Client: The target is a CheW-like domain-containing protein from Burkholderiales: MTSPPLDEAGAAPPPATRFAARLGGLGVVLPAGTPLEFVADAAIYPLPLAPARVAGLMQLRGQPLVVLDASARSAGAAAIDRRDVLVVGRPPQASALLVDGPPRPLVDGQWHPTRDARPDCAFASALDVAGGEPGASRAAGEALYEVDPERLFEALVRS

The starting minibinder is: MKKKKKKKKKKVKKKKKSKDLMIELLDNLFEYYEELKEEIKKKKKEGDDEEAKELEKKLEKVEEAISIFFKFAGPSSKFSKPIKKYFKKKKKKL

Here is the predicted structure of the unmutated complex.
Amino acid sequence: MTSPPLDEAGAAPPPATRFAARLGGLGVVLPAGTPLEFVADAAIYPLPLAPARVAGLMQLRGQPLVVLDASARSAGAAAIDRRDVLVVGRPPQASALLVDGPPRPLVDGQWHPTRDARPDCAFASALDVAGGEPGASRAAGEALYEVDPERLFEALVRS
Amino acid sequence: MKKKKKKKKKKVKKKKKSKDLMIELLDNLFEYYEELKEEIKKKKKEGDDEEAKELEKKLEKVEEAISIFFKFAGPSSKFSKPIKKYFKKKKKKL
């Protein structure tokens, strides 16, 4: 049952599931309520002469999407691997991103803030932390960084 | 500096739309296509057949990339007029 329109109660709203994904070798956490669709083994059609960060084109239910590779600087090593894509947002305004495996739900109480160093990656500006502040969380021993999807897309397109 | 090829409507910071990025990529490819055609004509006029052949190989790759866009995107109201015109010509030929 979804929310009643009002709950003016001081009661806490129901927790929304957040998802983590592996993007560019980094664990990221998407905001609660972010529309997500995972496409395993997506049919990605490579584009000749495209920038390295562009893995190619795909189609999702009739909507064309450009697929971005956040780890483009690493040697184009995406040869044999299955093409797992996480579609973030709603088409046609969605971002399609190569990921390593399906997104994973985060269980409340199973991830905790940590003071891991901020990574130096192509989308560092999209991570939810200013320098010097604790910005990562950990789940299952993996550092996870909250990310703003719109800033993530902008960072990848501009890097 | 960043003004690489040309800039038709590159200042769009509309945001985060895979379709807008796709259109930008296609615009850039089409710009490059036109530049290659002009350069090939120039090199052939100058008698530089070896360079013209290399440029023609690049043109073939650009045409392949443009064809892939047509296959996946189809006609779109957001494509620039030259690209829409190119689409209509190719579709009519088919």

Consultant: Every structure and effect on binding discussed here comes from computation, with no experiment behind it.

Client: What happens with methionine in place of the binder's Pro75, a loop residue with no steady target contact?

Consultant: The variant ranks about the same. Methionine reaches the target's Pro64, but that added contact brings no evident gain, so the starting sequence remains the working design.

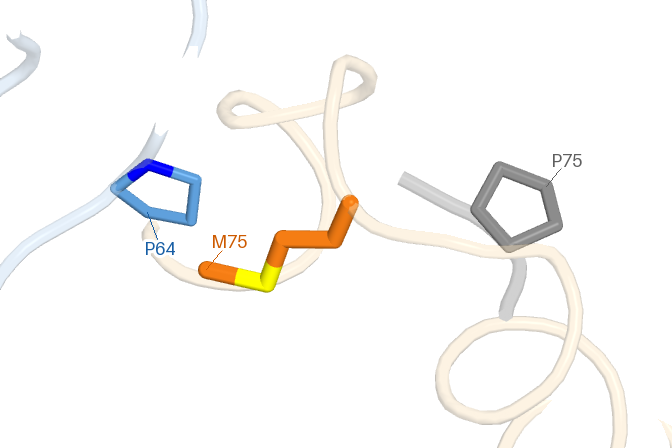
Methionine in place of Pro75 near the target's Pro64, with the old side chain gray, the new one orange and target residues blue. Each close-up shows one of several predicted models, with close polar atoms joined by dashes; the description keeps to bonds found in a majority of the models.

Client: Ala65, in the binder's second helix, rests against the target's Pro48. What about lysine there?

Consultant: It ranks lower, and alanine stays. The prediction settles on no reliable binding arrangement, so the new contacts are uncertain. A long, charged side chain may simply not fit so close to the target.

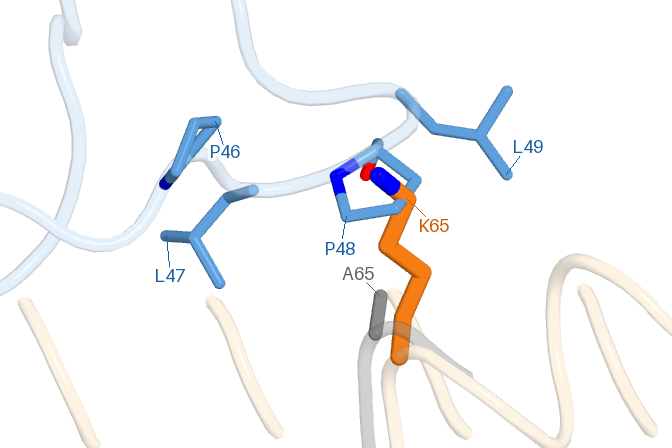
Lysine in place of Ala65, overlaid on the earlier pose beside the target's Pro46, Leu47, Pro48 and Leu49.

Client: And leucine in place of Met22, which meets the target's Pro64 and Val66 from the first helix?

Consultant: The ranking hardly moves. Leucine keeps those contacts and adds the target's Leu57, while the binder's Ile68 loses the target's Tyr45. Either hydrophobic side chain seems to suit this patch, and methionine is retained.

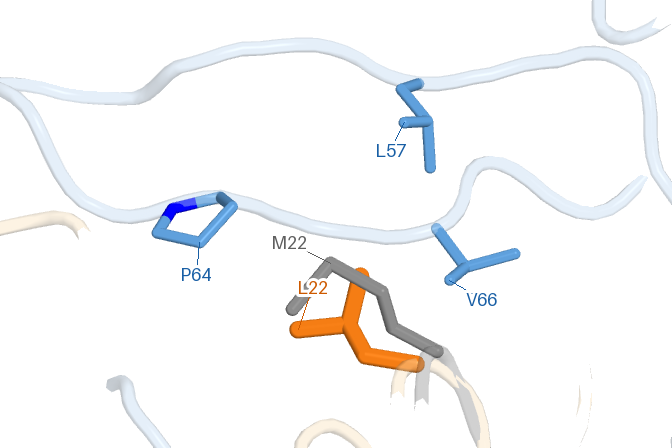
Leucine in place of Met22, with the target's Leu57, Pro64 and Val66.

Client: Phe69 in the second helix lies against the target's Leu47 and Leu57. How does tryptophan compare?

Consultant: It ranks level, so phenylalanine stays. The larger ring touches the same leucines, suggesting that the extra bulk is tolerated but finds nothing more to grip.

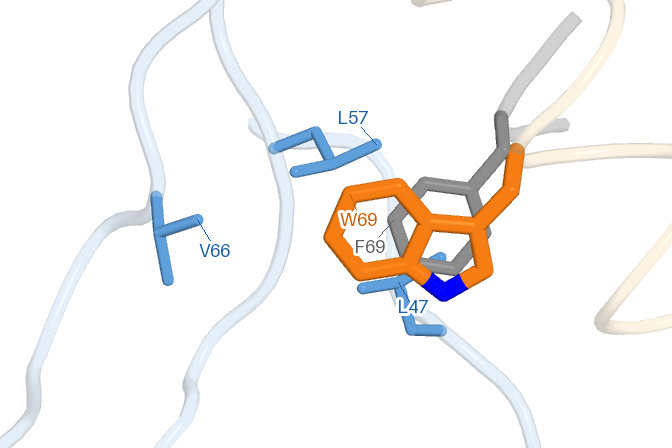
Tryptophan in place of Phe69, with the target's Leu47, Leu57 and Val66.

Client: The binder's loop residue Ser18 hydrogen-bonds to the backbone of the target's Val66, and its own backbone bonds to that of Ala94. What does threonine do in its place?

Consultant: The rank is essentially unchanged, and the change is dropped. Threonine gives up those bonds and leans on the target's Pro92, so the bonds appear replaceable.

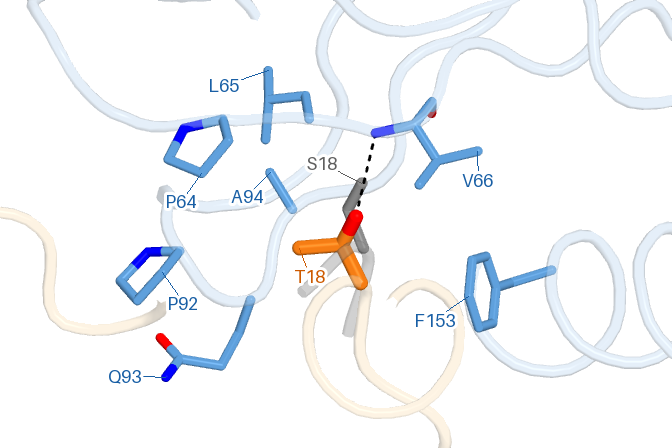
Threonine in place of Ser18, with target residues including Val66, Pro92 and Ala94.

Client: What about isoleucine in place of that serine, together with tyrosine in place of Lys16, a loop residue touching the target's Phe153?

Consultant: This variant ranks higher and becomes the working design. Tyr16 contacts the target's Phe153 and Val157, while Ile18 meets Val66, Gln93 and Phe153. The binder's Lys15 also gains a salt bridge to the target's Glu150. Better cover of a hydrophobic surface probably helps, though neither change can be credited alone.

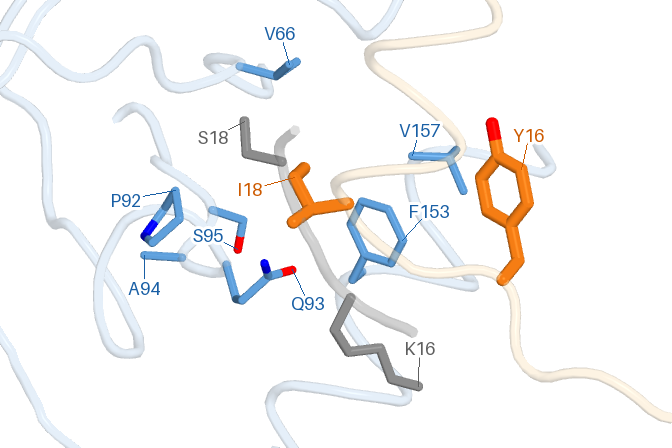
Tyrosine in place of Lys16 and isoleucine in place of Ser18, with target residues including Val66, Gln93, Phe153 and Val157.

Client: Phe72 in the second helix now spans the target's Tyr45, Leu57, Met58, Gln59 and Pro64. What if alanine takes its place?

Consultant: There is no real difference in rank, and phenylalanine is kept. Alanine retains only Pro64. The binder's Ile68 picks up the target's Leu57, which might compensate, but the contacts do not fully explain why losing the ring costs so little.

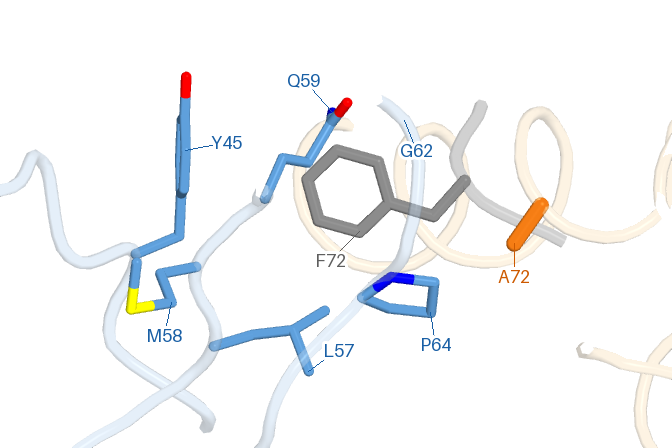
Alanine in place of Phe72, with the target's Tyr45, Leu57, Met58, Gln59, Gly62 and Pro64.

Client: How about leucine in place of Lys15, the loop residue paired with the target's Glu150?

Consultant: That ranks lower, so lysine stays. Leucine cannot form the salt bridge and finds no lasting contact. The binder shifts, with Tyr16 leaving the target's Phe153 and Ile18 leaving Val66 and Gln93. The charge pair may help hold the loop in this arrangement.

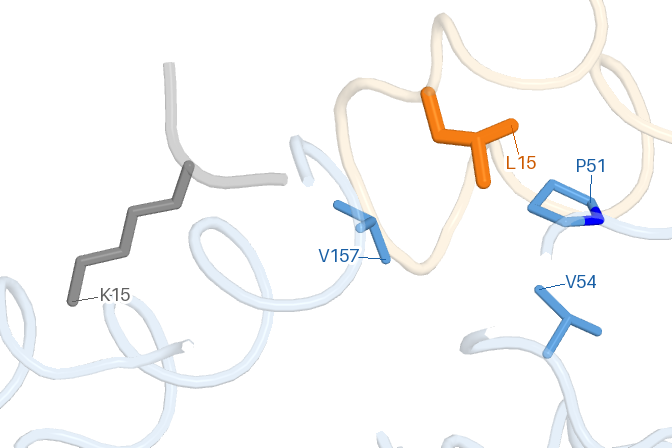
Leucine in place of Lys15, with the old binder overlaid on the new pose and the target's Pro51, Val54 and Val157 shown.

Client: Glu24, in the first helix, has no consistent partner on the target. What comes of tryptophan there?

Consultant: The variant ranks far higher and takes over as the working design. Tryptophan settles against the target's Pro51, Val54 and Val157, a nonpolar patch that probably suits a broad ring much better than a carboxylate. The binder also repositions, and Ile18 gains the target's Val88 and Ala94, plus a backbone hydrogen bond with Ser95. Tyr16 leaves Phe153 and the Lys15 salt bridge disappears, so that bridge is evidently dispensable in the new pose.

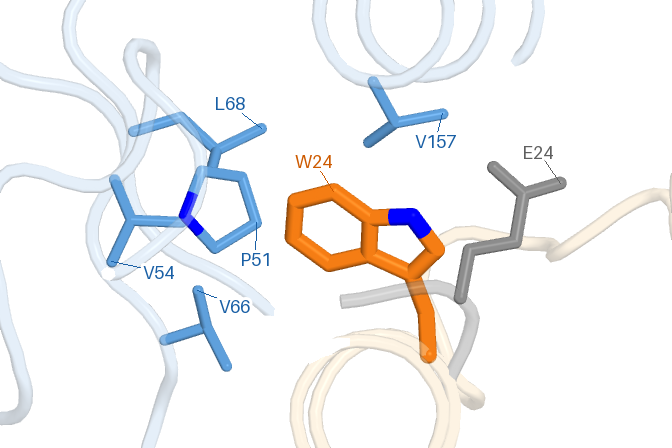
Tryptophan in place of Glu24, with the target's Pro51, Val54, Val66, Leu68 and Val157.

Client: Ile18 now nestles among the target's Val88, Ala94, Ser95, Pro149, Glu150 and Phe153, while neighboring Lys19 touches Gln93. What about arginine in place of Ile18 with leucine in place of Lys19?

Consultant: Together they rank lower, and neither is kept. Arginine only grazes the target's Gly89, Gln93 and Glu150. Leu19 reaches Phe153 and Val157, but the binder's Leu21 loses those same partners. Removing isoleucine from a largely hydrophobic pocket is a plausible cause, although the effects cannot be separated.

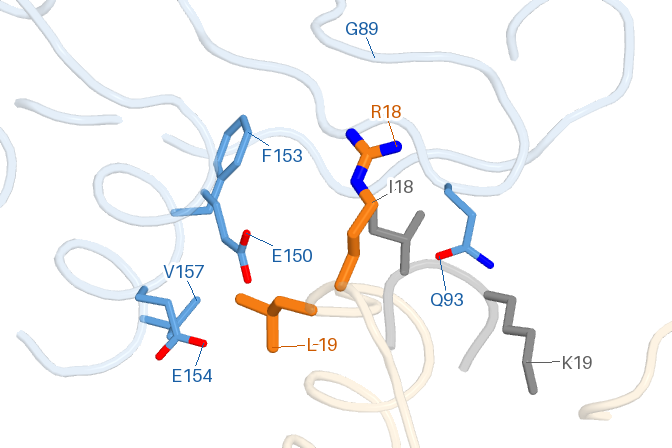
Arginine in place of Ile18 and leucine in place of Lys19, with target residues including Gln93, Glu150, Phe153 and Val157.

Client: Back at the binder's Ala65, against the target's Pro48, how does serine fare?

Consultant: Serine ranks higher and joins the working design. It touches the target's Leu47 and hydrogen-bonds to the backbone of Pro48. Given the lysine result, this spot seems to want a small side chain, and serine offers a hydrogen bond with little added bulk.

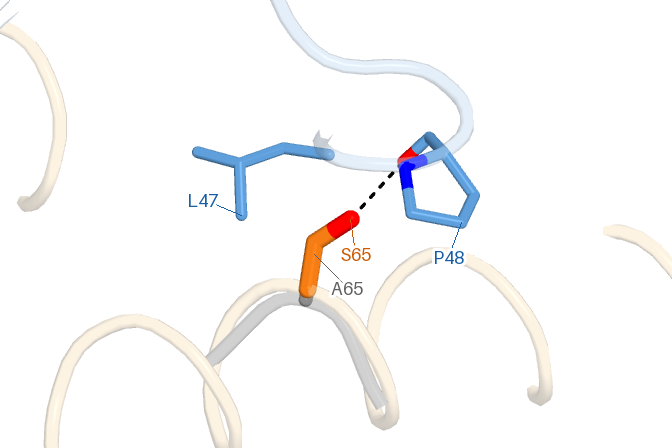
Serine in place of Ala65, with the target's Leu47 and Pro48.

Client: And tyrosine in place of the binder's Lys17, which now lies against the target's Glu150?

Consultant: The variant ranks lower and is set aside. Tyrosine contacts the target's Pro92 and hydrogen-bonds to Gln93, but the pose moves, and Ile18 loses Val88 and its backbone bond with Ser95. The new contacts probably fail to repay the disturbance next door.

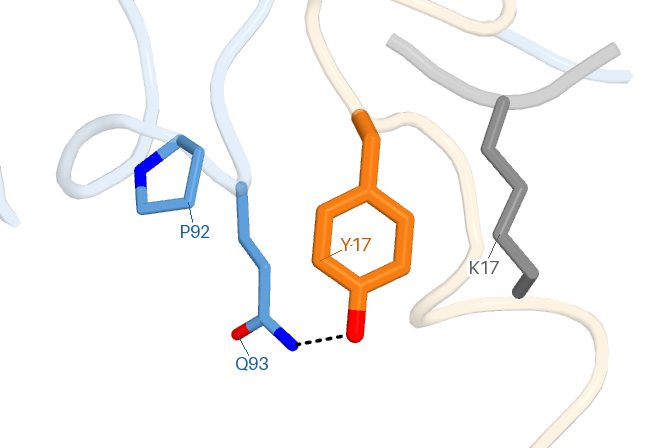
Tyrosine in place of Lys17, with the target's Pro92 and Gln93.

Client: What about serine in place of Lys17, along with glutamate in place of Lys57, a second-helix residue with no stable target contact?

Consultant: The pair ranks on a par with the working design, which stays as it is. Ser17 touches the target's Gln93, and Glu57 finds no partner. Ile18 trades the target's Val88 and Ala94 for Gln63 and Leu65. This suggests that lysine is not essential at 17 and that some loop rearrangements are tolerated.

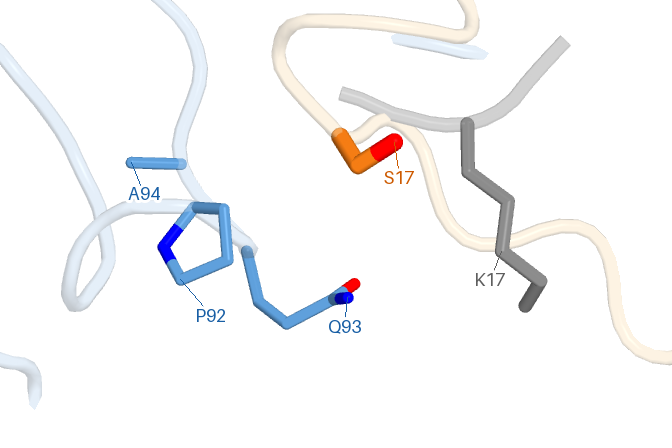
Serine in place of Lys17, with the target's Pro92, Gln93 and Ala94.

Client: Lys58 in the second helix touches the target's Leu49. What does tryptophan do there?

Consultant: It ranks much the same and is not carried forward. The ring also meets just Leu49, perhaps offering little beyond what lysine's hydrocarbon stem already provides.

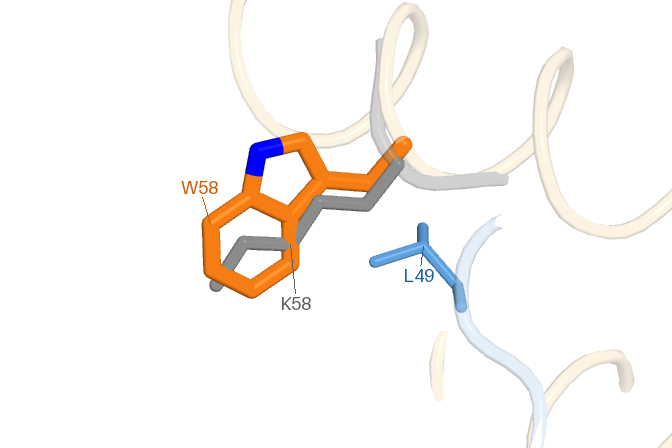
Tryptophan in place of Lys58, with the target's Leu49.

Client: And arginine in place of Lys42, a first-helix residue with no regular target contact?

Consultant: The ranking holds steady, and lysine remains. Arginine makes no contact either, as expected for a swap that preserves charge away from the interface.

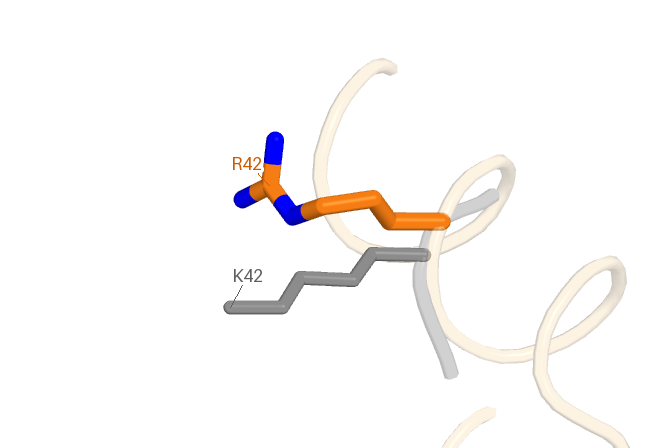
Arginine in place of Lys42, with no target residue near enough to draw.

Client: Leu29 in the first helix sits against the target's Ala50. How does methionine do in its place?

Consultant: It ranks neither higher nor lower, so leucine stays. Methionine only brushes Ala50, which suggests that close packing here contributes little.

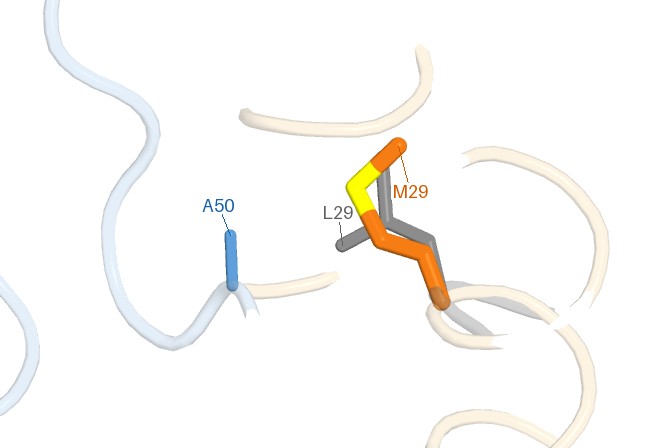
Methionine in place of Leu29, with the target's Ala50.

Client: Which design comes out best overall?

Consultant: The one carrying Tyr16, Ile18, Trp24 and Ser65. It ranks far higher than the start, and its interface is predicted with confidence. Its sequence is: MKKKKKKKKKKVKKKYKIKDLMIWLLDNLFEYYEELKEEIKKKKKEGDDEEAKELEKKLEKVEESISIFFKFAGPSSKFSKPIKKYFKKKKKKL

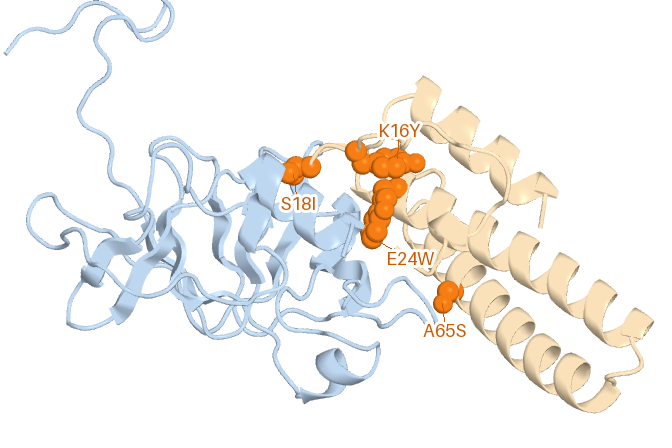
The final complex, with the target pale blue, the binder pale orange and side chains that differ from the start as orange spheres.

Client: So what does this target want from a binder?

Consultant: The predictions favor hydrophobic cover with a few well-placed hydrogen bonds. The largest gain comes from a broad aromatic ring at binder position 24, against the target's Pro51, Val54, Leu68 and Val157. Beside it, the binder's Leu21, Met22 and Leu25 cover the surface around the target's Val66. Isoleucine suits position 18, lying between the target's Val88 and Phe153 and making backbone hydrogen bonds with Ser95 and Glu150. It arrives together with Tyr16, however, which has no steady contact in the final model. At binder position 65, the predictions favor a small side chain that can hydrogen-bond to the backbone of the target's Pro48.

They disfavor a long, charged residue at 65, and changes that unseat the binder's loop, as seen with leucine at 15 in the earlier pose, tyrosine at 17, and arginine at 18 paired with leucine at 19. Extra bulk at 58, 69 or 75 brings no predicted gain. A large side chain appears to pay where it fills an open hydrophobic patch while leaving its neighbors well seated.